# Fitting a nanobody to a surface of rings and charges

How does a binder hold a surface that mixes aromatic rings, small nonpolar side chains, acids and exposed backbone? Covering the greasy parts is generally favorable, but each polar group buried along the way gives up water and needs a new partner. Here a nanobody (VHH) faces that problem on a pyridoxamine 5'-phosphate oxidase N-terminal domain-containing protein from Actinomycetes.

Target sequence: MNGEQLSAVARAVIDANFYLTLGTVDETGAPWVSPVYFVTADYRAFYWASKADTRHSRNLATRPDLSIVIFDSRVAVYQGRAVYLTAIGEELTGPDLDAGIDVYNGPAAARGVSALERADVVAPAAYRLYRARAVQHYTLDPDGHDLRVPFQP

Starting nanobody: QVQLVETGGGLVQAGGSLRLSCAASGNISGINTMGWFRQAPGKQRELVAAISSGGDTEYADSVKGRFTISRDNTKGSVYLQMNSLKPEDTAVYYCAASVFYRFGVFHKYWGRGTQVTVSS

All structures and outcomes here are computed predictions, untested by experiment. Numbering runs sequentially along each chain and follows no antibody scheme. Each mutant is built on and compared with the best design so far, called the reference.

## CDR2 and its neighboring loops

The first edit is D56→Y, at a CDR2 aspartate that rests against target P124. The mutant is predicted to perform better than the starting design and becomes the reference. The tyrosine hydrogen-bonds to target R118 and lies against A119 and V122, so its longer reach probably helps. Contacts also move elsewhere: binder T33 and E58 gain hydrogen bonds, while binder K108 loses its salt bridge to target D120.

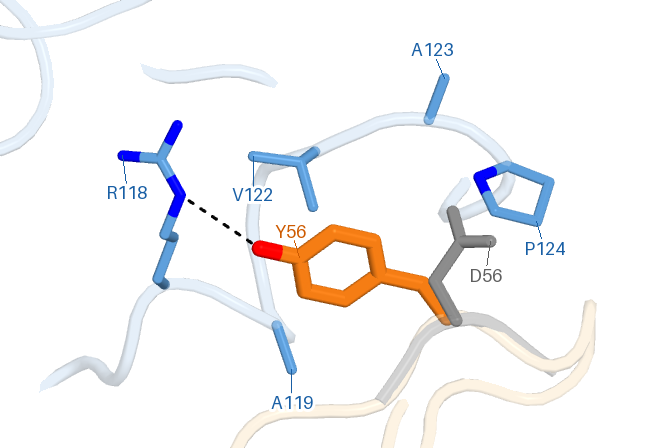
D56→Y near target R118, A119, V122 and P124, with the old side chain gray, the new one orange and the target blue. In every panel, a dashed line is a polar contact in that particular model; the text goes by what most predictions agree on, which may be fewer bonds.

Next, N32→H + G54→Y + F100→Y + F106→S spans all three loops. Binder N32 bonds to the backbone of target D120, and G54 grazes target P124. F100 meets target A49, L116, D120 and Y127, while F106 covers target S114, A115, L116 and D120. Think of this set as a large downgrade to predicted binding. The mutant cannot be placed on the target reliably, so no contact or single edit can be blamed.

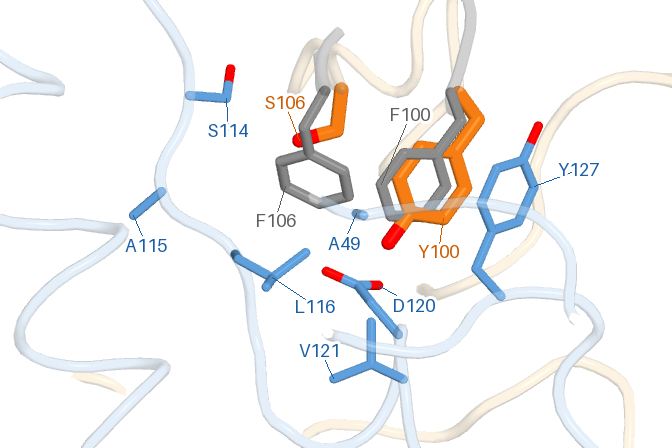
F100→Y and F106→S with target A49, S114, L116, D120 and Y127.

H107→Q replaces a CDR3 histidine that only brushes target S114. Placed in the reference, it shifts modelled binding unfavorably. The glutamine hydrogen-bonds to S114, and binder F106 adds a backbone bond to the same residue. These gains do not explain the decline.

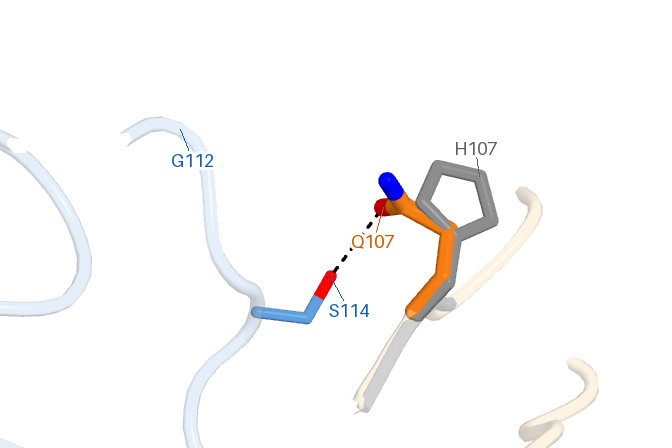
H107→Q beside target G112 and S114.

E58→A removes a CDR2 glutamate that bonds to the backbone of target R118 and A119 but sits near the like charge of target E117. If we introduce it, we see looser predicted binding. Alanine hardly reaches target P124, and binder K108 loses a bond to the backbone of target A115. In this setting, the glutamate's bonds seem to outweigh its repulsion.

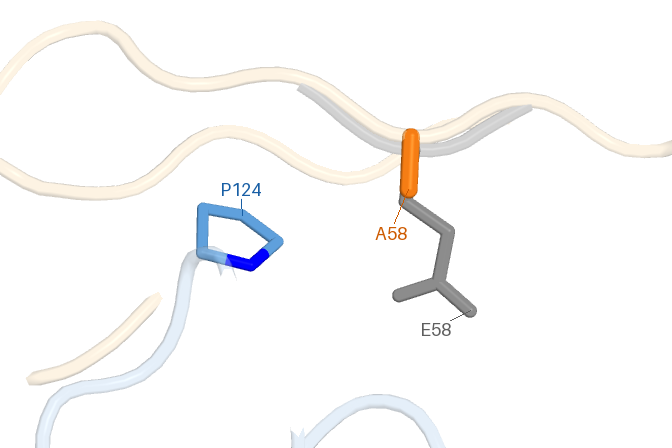
E58→A with target P124.

## CDR3 and the contacts around it

G104→L puts a side chain on a CDR3 glycine that skims target A49 and Y104. The edit leaves the binder's computed hold far looser. Leucine reaches target V36, A49 and S50, but binder F103 loses target V36 and binder F100 loses target D120. The added bulk probably unseats its neighbors.

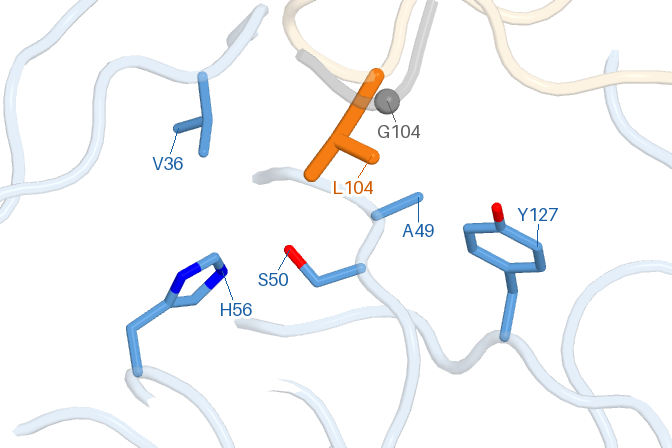
G104→L among target V36, A49, S50 and Y127.

F106→E puts an acid in place of the CDR3 ring covering target S114, A115, L116 and D120. This mutant is predicted to perform on par with the reference and is not kept. Glutamate still leans on L116 but approaches the negative charge of D120. Binder K108 regains its salt bridge to that aspartate, which may offset the cost.

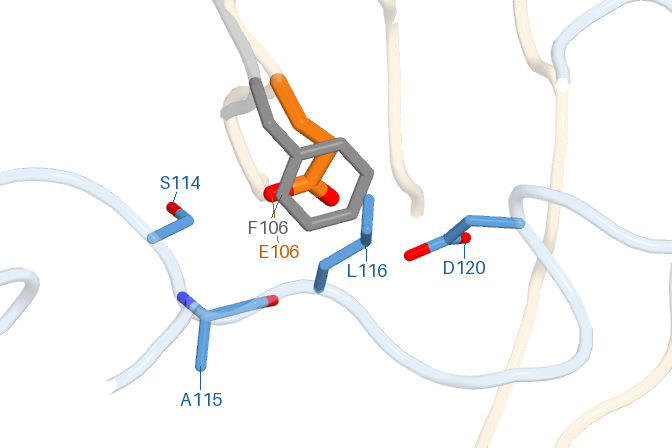
F106→E with target S114, A115, L116 and D120.

E58→N swaps the glutamate bonded to the backbone of target R118 and A119 for a shorter, neutral amide. Think of it as a downgrade to expected binding. Asparagine finds no lasting contact, and binder K108 again loses its bond to target A115. As with alanine, the likely problem is a side chain too short to keep the original bonds.

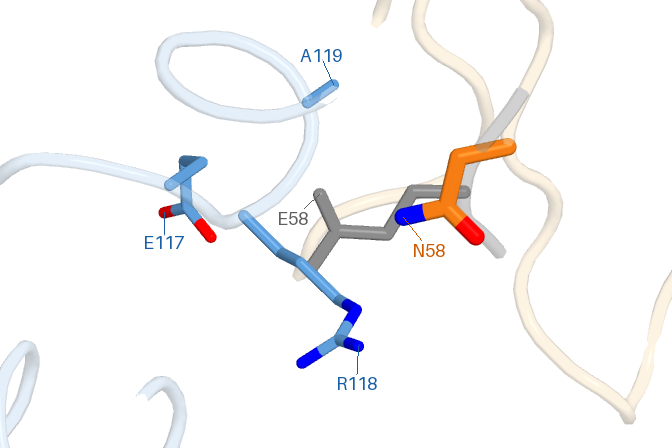
E58→N near target E117, R118 and A119.

N32→S + G54→P + F100→Y + V105→I alters the asparagine bonded to target D120, the glycine near target P124, the ring against target A49, L116, D120 and Y127, and a CDR3 valine on target Y37. Together, these edits shift predicted binding sharply for the worse. Serine and proline make no stable contact, while isoleucine stays on Y37. Tyrosine keeps Y127 and bonds to the D120 backbone but leaves A49 and L116. Any of several losses could be responsible.

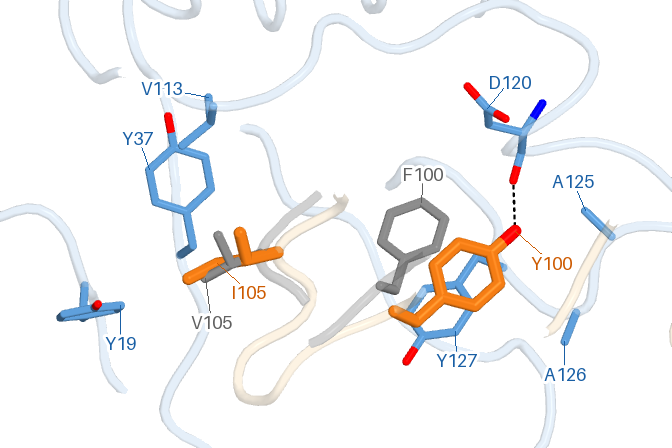
F100→Y and V105→I with target Y19, Y37, D120 and Y127.

F100→G removes that same ring from its place against target A49, L116, D120 and Y127. If we introduce it, we see tighter modelled binding, and the mutant becomes the reference. Glycine itself scarcely touches Y127, but binder F106 moves onto that tyrosine, leaving target S114 and A115. New hydrogen bonds join binder N32 to target D120 and the backbone of binder G104 to target Y104. The extra room and flexibility may let the loops settle differently.

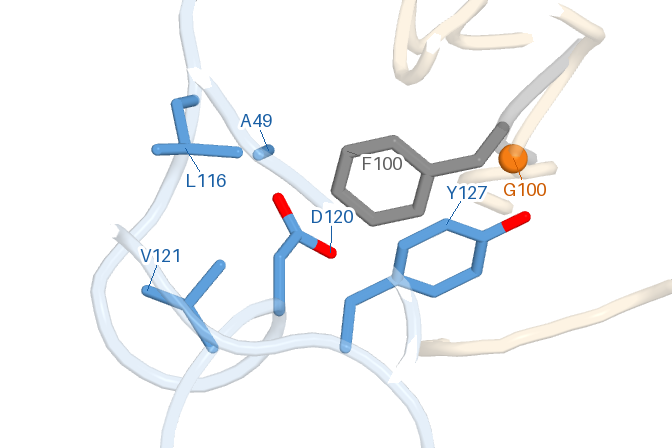
F100→G with target A49, L116, D120 and Y127.

## Where CDR1 meets CDR3

G30→N + T33→V + E58→A + G100→F puts the ring back alongside three other edits. In CDR1, G30 has no regular partner, and T33 hydrogen-bonds to target D120 and the A119 backbone. Binder E58 contacts target R118 and A119, while G100 grazes target Y127. The combination leaves the predicted hold tighter, and all four edits are carried forward.

The pose shifts. Binder V33 lies on target A125, A58 on target P124, and F100 on target A49, L116 and Y127, while N30 stays unengaged. Binder N32 trades a bond to target D120 for bonds to the backbone of target A126 and Y127, and binder Y56 loses its bond to target R118. No edit can take sole credit. Alanine at 58 was harmful on its own, so the new pose may change what that position needs.

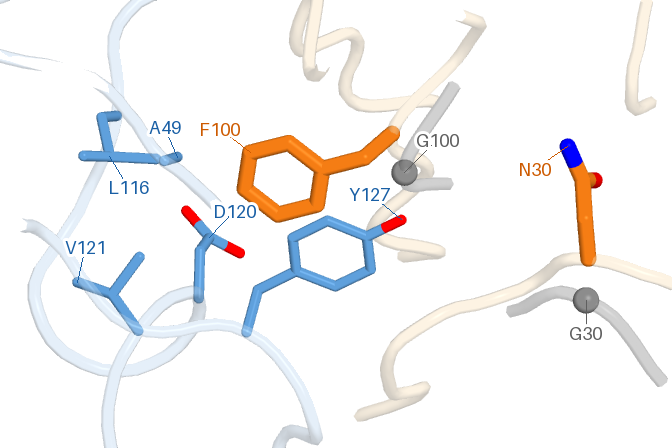
G100→F and G30→N, shown with target A49, L116, D120 and Y127.

F103→Y adds a hydroxyl to the CDR3 ring that sits on target Y19, P35 and V36 while its backbone pairs with target Y37. The mutant is expected to perform about as well as the reference, which stays unchanged. All those contacts survive, suggesting that the ring and backbone do the work.

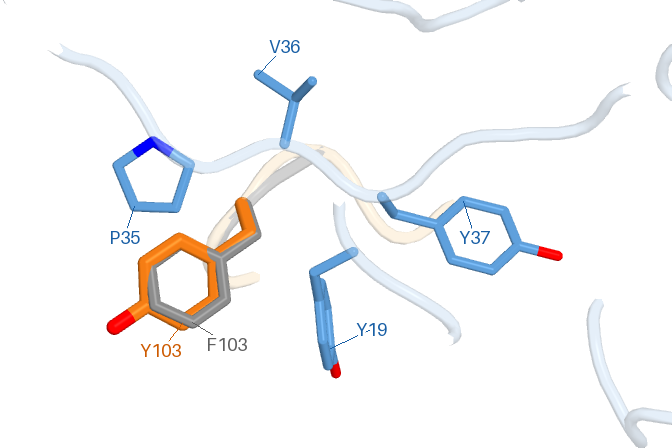
F103→Y with target Y19, P35, V36 and Y37.

G104→D adds a charge at the glycine now lightly touching target Y37, A49 and Y104. Think of this as a downgrade to computed binding. Aspartate hydrogen-bonds to target S50 and Y127, but binder F100 loses target L116. Both leucine and aspartate disturb F100, which suggests that this position has little room for a side chain.

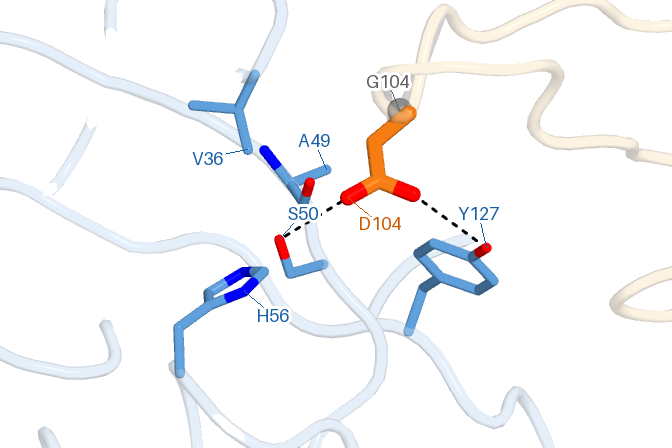
G104→D among target V36, A49, S50 and Y127.

N32→I replaces the CDR1 asparagine that bonds to the backbone of target D120, A126 and Y127 and nestles against A125 and Y127. Placed in the reference, it shifts predicted binding strongly downward. Isoleucine merely rests on D120, and binder L47 and A50 lose their contacts with target A119 and P124. A hydrocarbon side chain cannot replace the amide's hydrogen bonds, which probably anchor this pose.

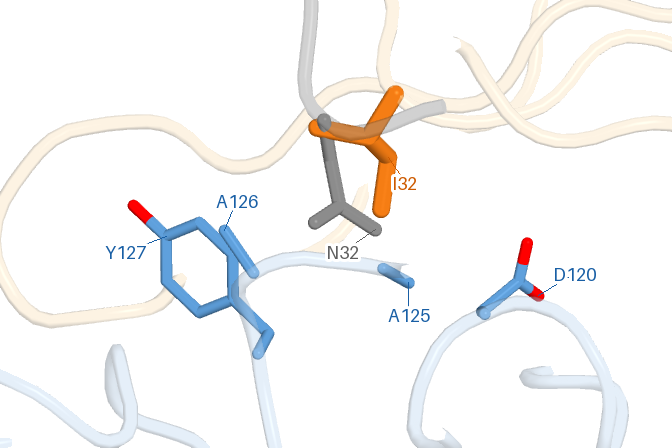
N32→I with target D120, A125, A126 and Y127.

## The far side of CDR3

Y56→L + T57→M + F103→Y + H107→L changes two CDR2 residues at the fringe of target P124, the ring on target Y19, P35 and V36, and the histidine brushing target S114. If we introduce all four, we see far looser modelled binding. Binder L56 now contacts target P124, L107 reaches target V113, M57 stays marginal and Y103 keeps the ring's partners. These contacts do not account for the drop. Since F103→Y alone was neutral, the other edits or their combination are the likelier cause.

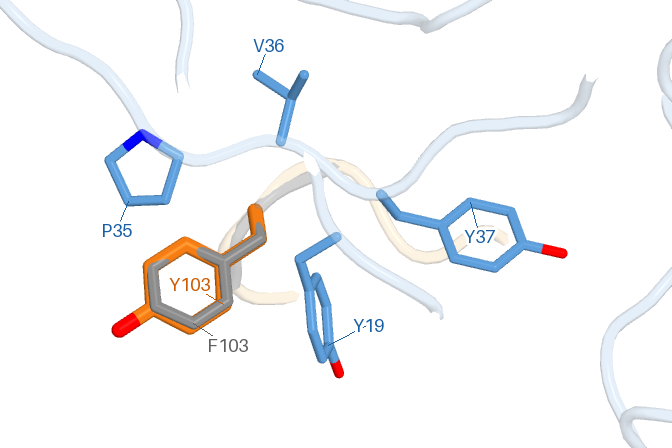
The F103→Y edit of this mutant, with target Y19, P35, V36 and Y37.

F106→D puts a short acid where the ring again covers target S114, A115, L116 and D120. It leaves the predicted hold looser. Aspartate keeps L116 but sits close to the like charge of D120. Binder S98 loses its hydrogen bond to target D120, and binder K108 loses its salt bridge to target E117. Glutamate was tolerated in an earlier reference, so charge alone is an incomplete explanation. The shorter side chain or the changed surroundings may matter.

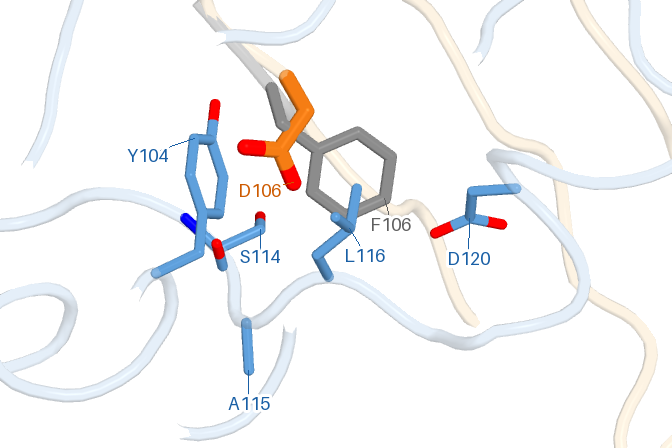
F106→D with target S114, A115, L116 and D120.

N32→D + A58→G + F106→L + H107→Q edits the asparagine bonded to the target's backbone, the alanine on target P124, the ring over target S114 to L116 and D120, and the histidine near target S114. This mutant is predicted to perform far worse than the reference. Binder D32 loses the backbone bonds, G58 and Q107 make only glancing contact, and L106 keeps most of the ring's partners. Aspartate's side chain cannot donate hydrogen bonds as asparagine's does, which makes it a plausible cause, though this mutant does not isolate it.

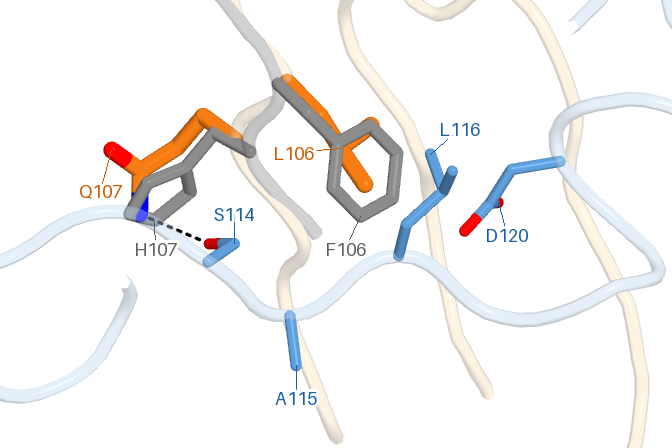
F106→L and H107→Q with target S114, A115, L116 and D120.

## The whole interface

The best design carries G30→N + T33→V + D56→Y + E58→A. It is predicted to bind far better than the start, and its interface is modelled with confidence.

Final sequence: QVQLVETGGGLVQAGGSLRLSCAASGNISNINVMGWFRQAPGKQRELVAAISSGGYTAYADSVKGRFTISRDNTKGSVYLQMNSLKPEDTAVYYCAASVFYRFGVFHKYWGRGTQVTVSS

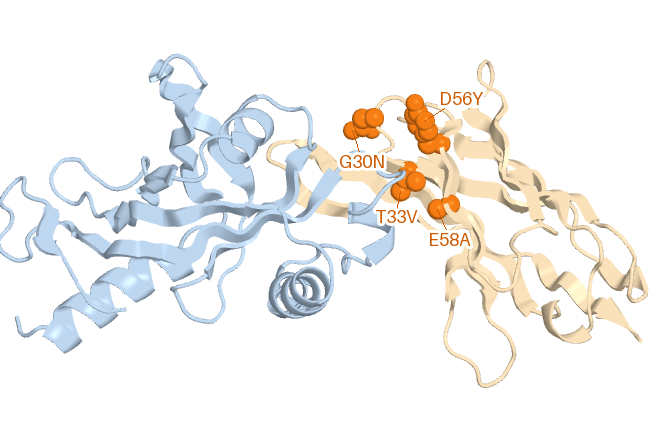
The final complex, with the target pale blue, the binder pale orange and the side chains that differ from the start as orange spheres.

The predictions favor an asparagine at binder position 32, bonding to the backbone of target D120, A126 and Y127. Small nonpolar residues at binder positions 33 and 58 suit target A125 and P124 in the final pose, although they helped only as part of a combination and the earlier pose preferred glutamate at 58. Tyrosine at 56 helped in that earlier pose but makes little contact in the final one.

In CDR3, the favored design has an aromatic ring at 103, either phenylalanine or tyrosine, against target Y19, P35 and V36, with V105 on target Y37. Binder F100 and F106 gather around target L116, though neither ring was indispensable earlier. Binder R45 and K108 answer the charge of target E117, while K108 and S98 engage target D120.

The predictions argue against giving up the amide at binder position 32, adding bulk at glycine 104, or placing aspartate at 106 or glutamine at 107. They also favor judging each new contact together with what its neighbors gain or lose.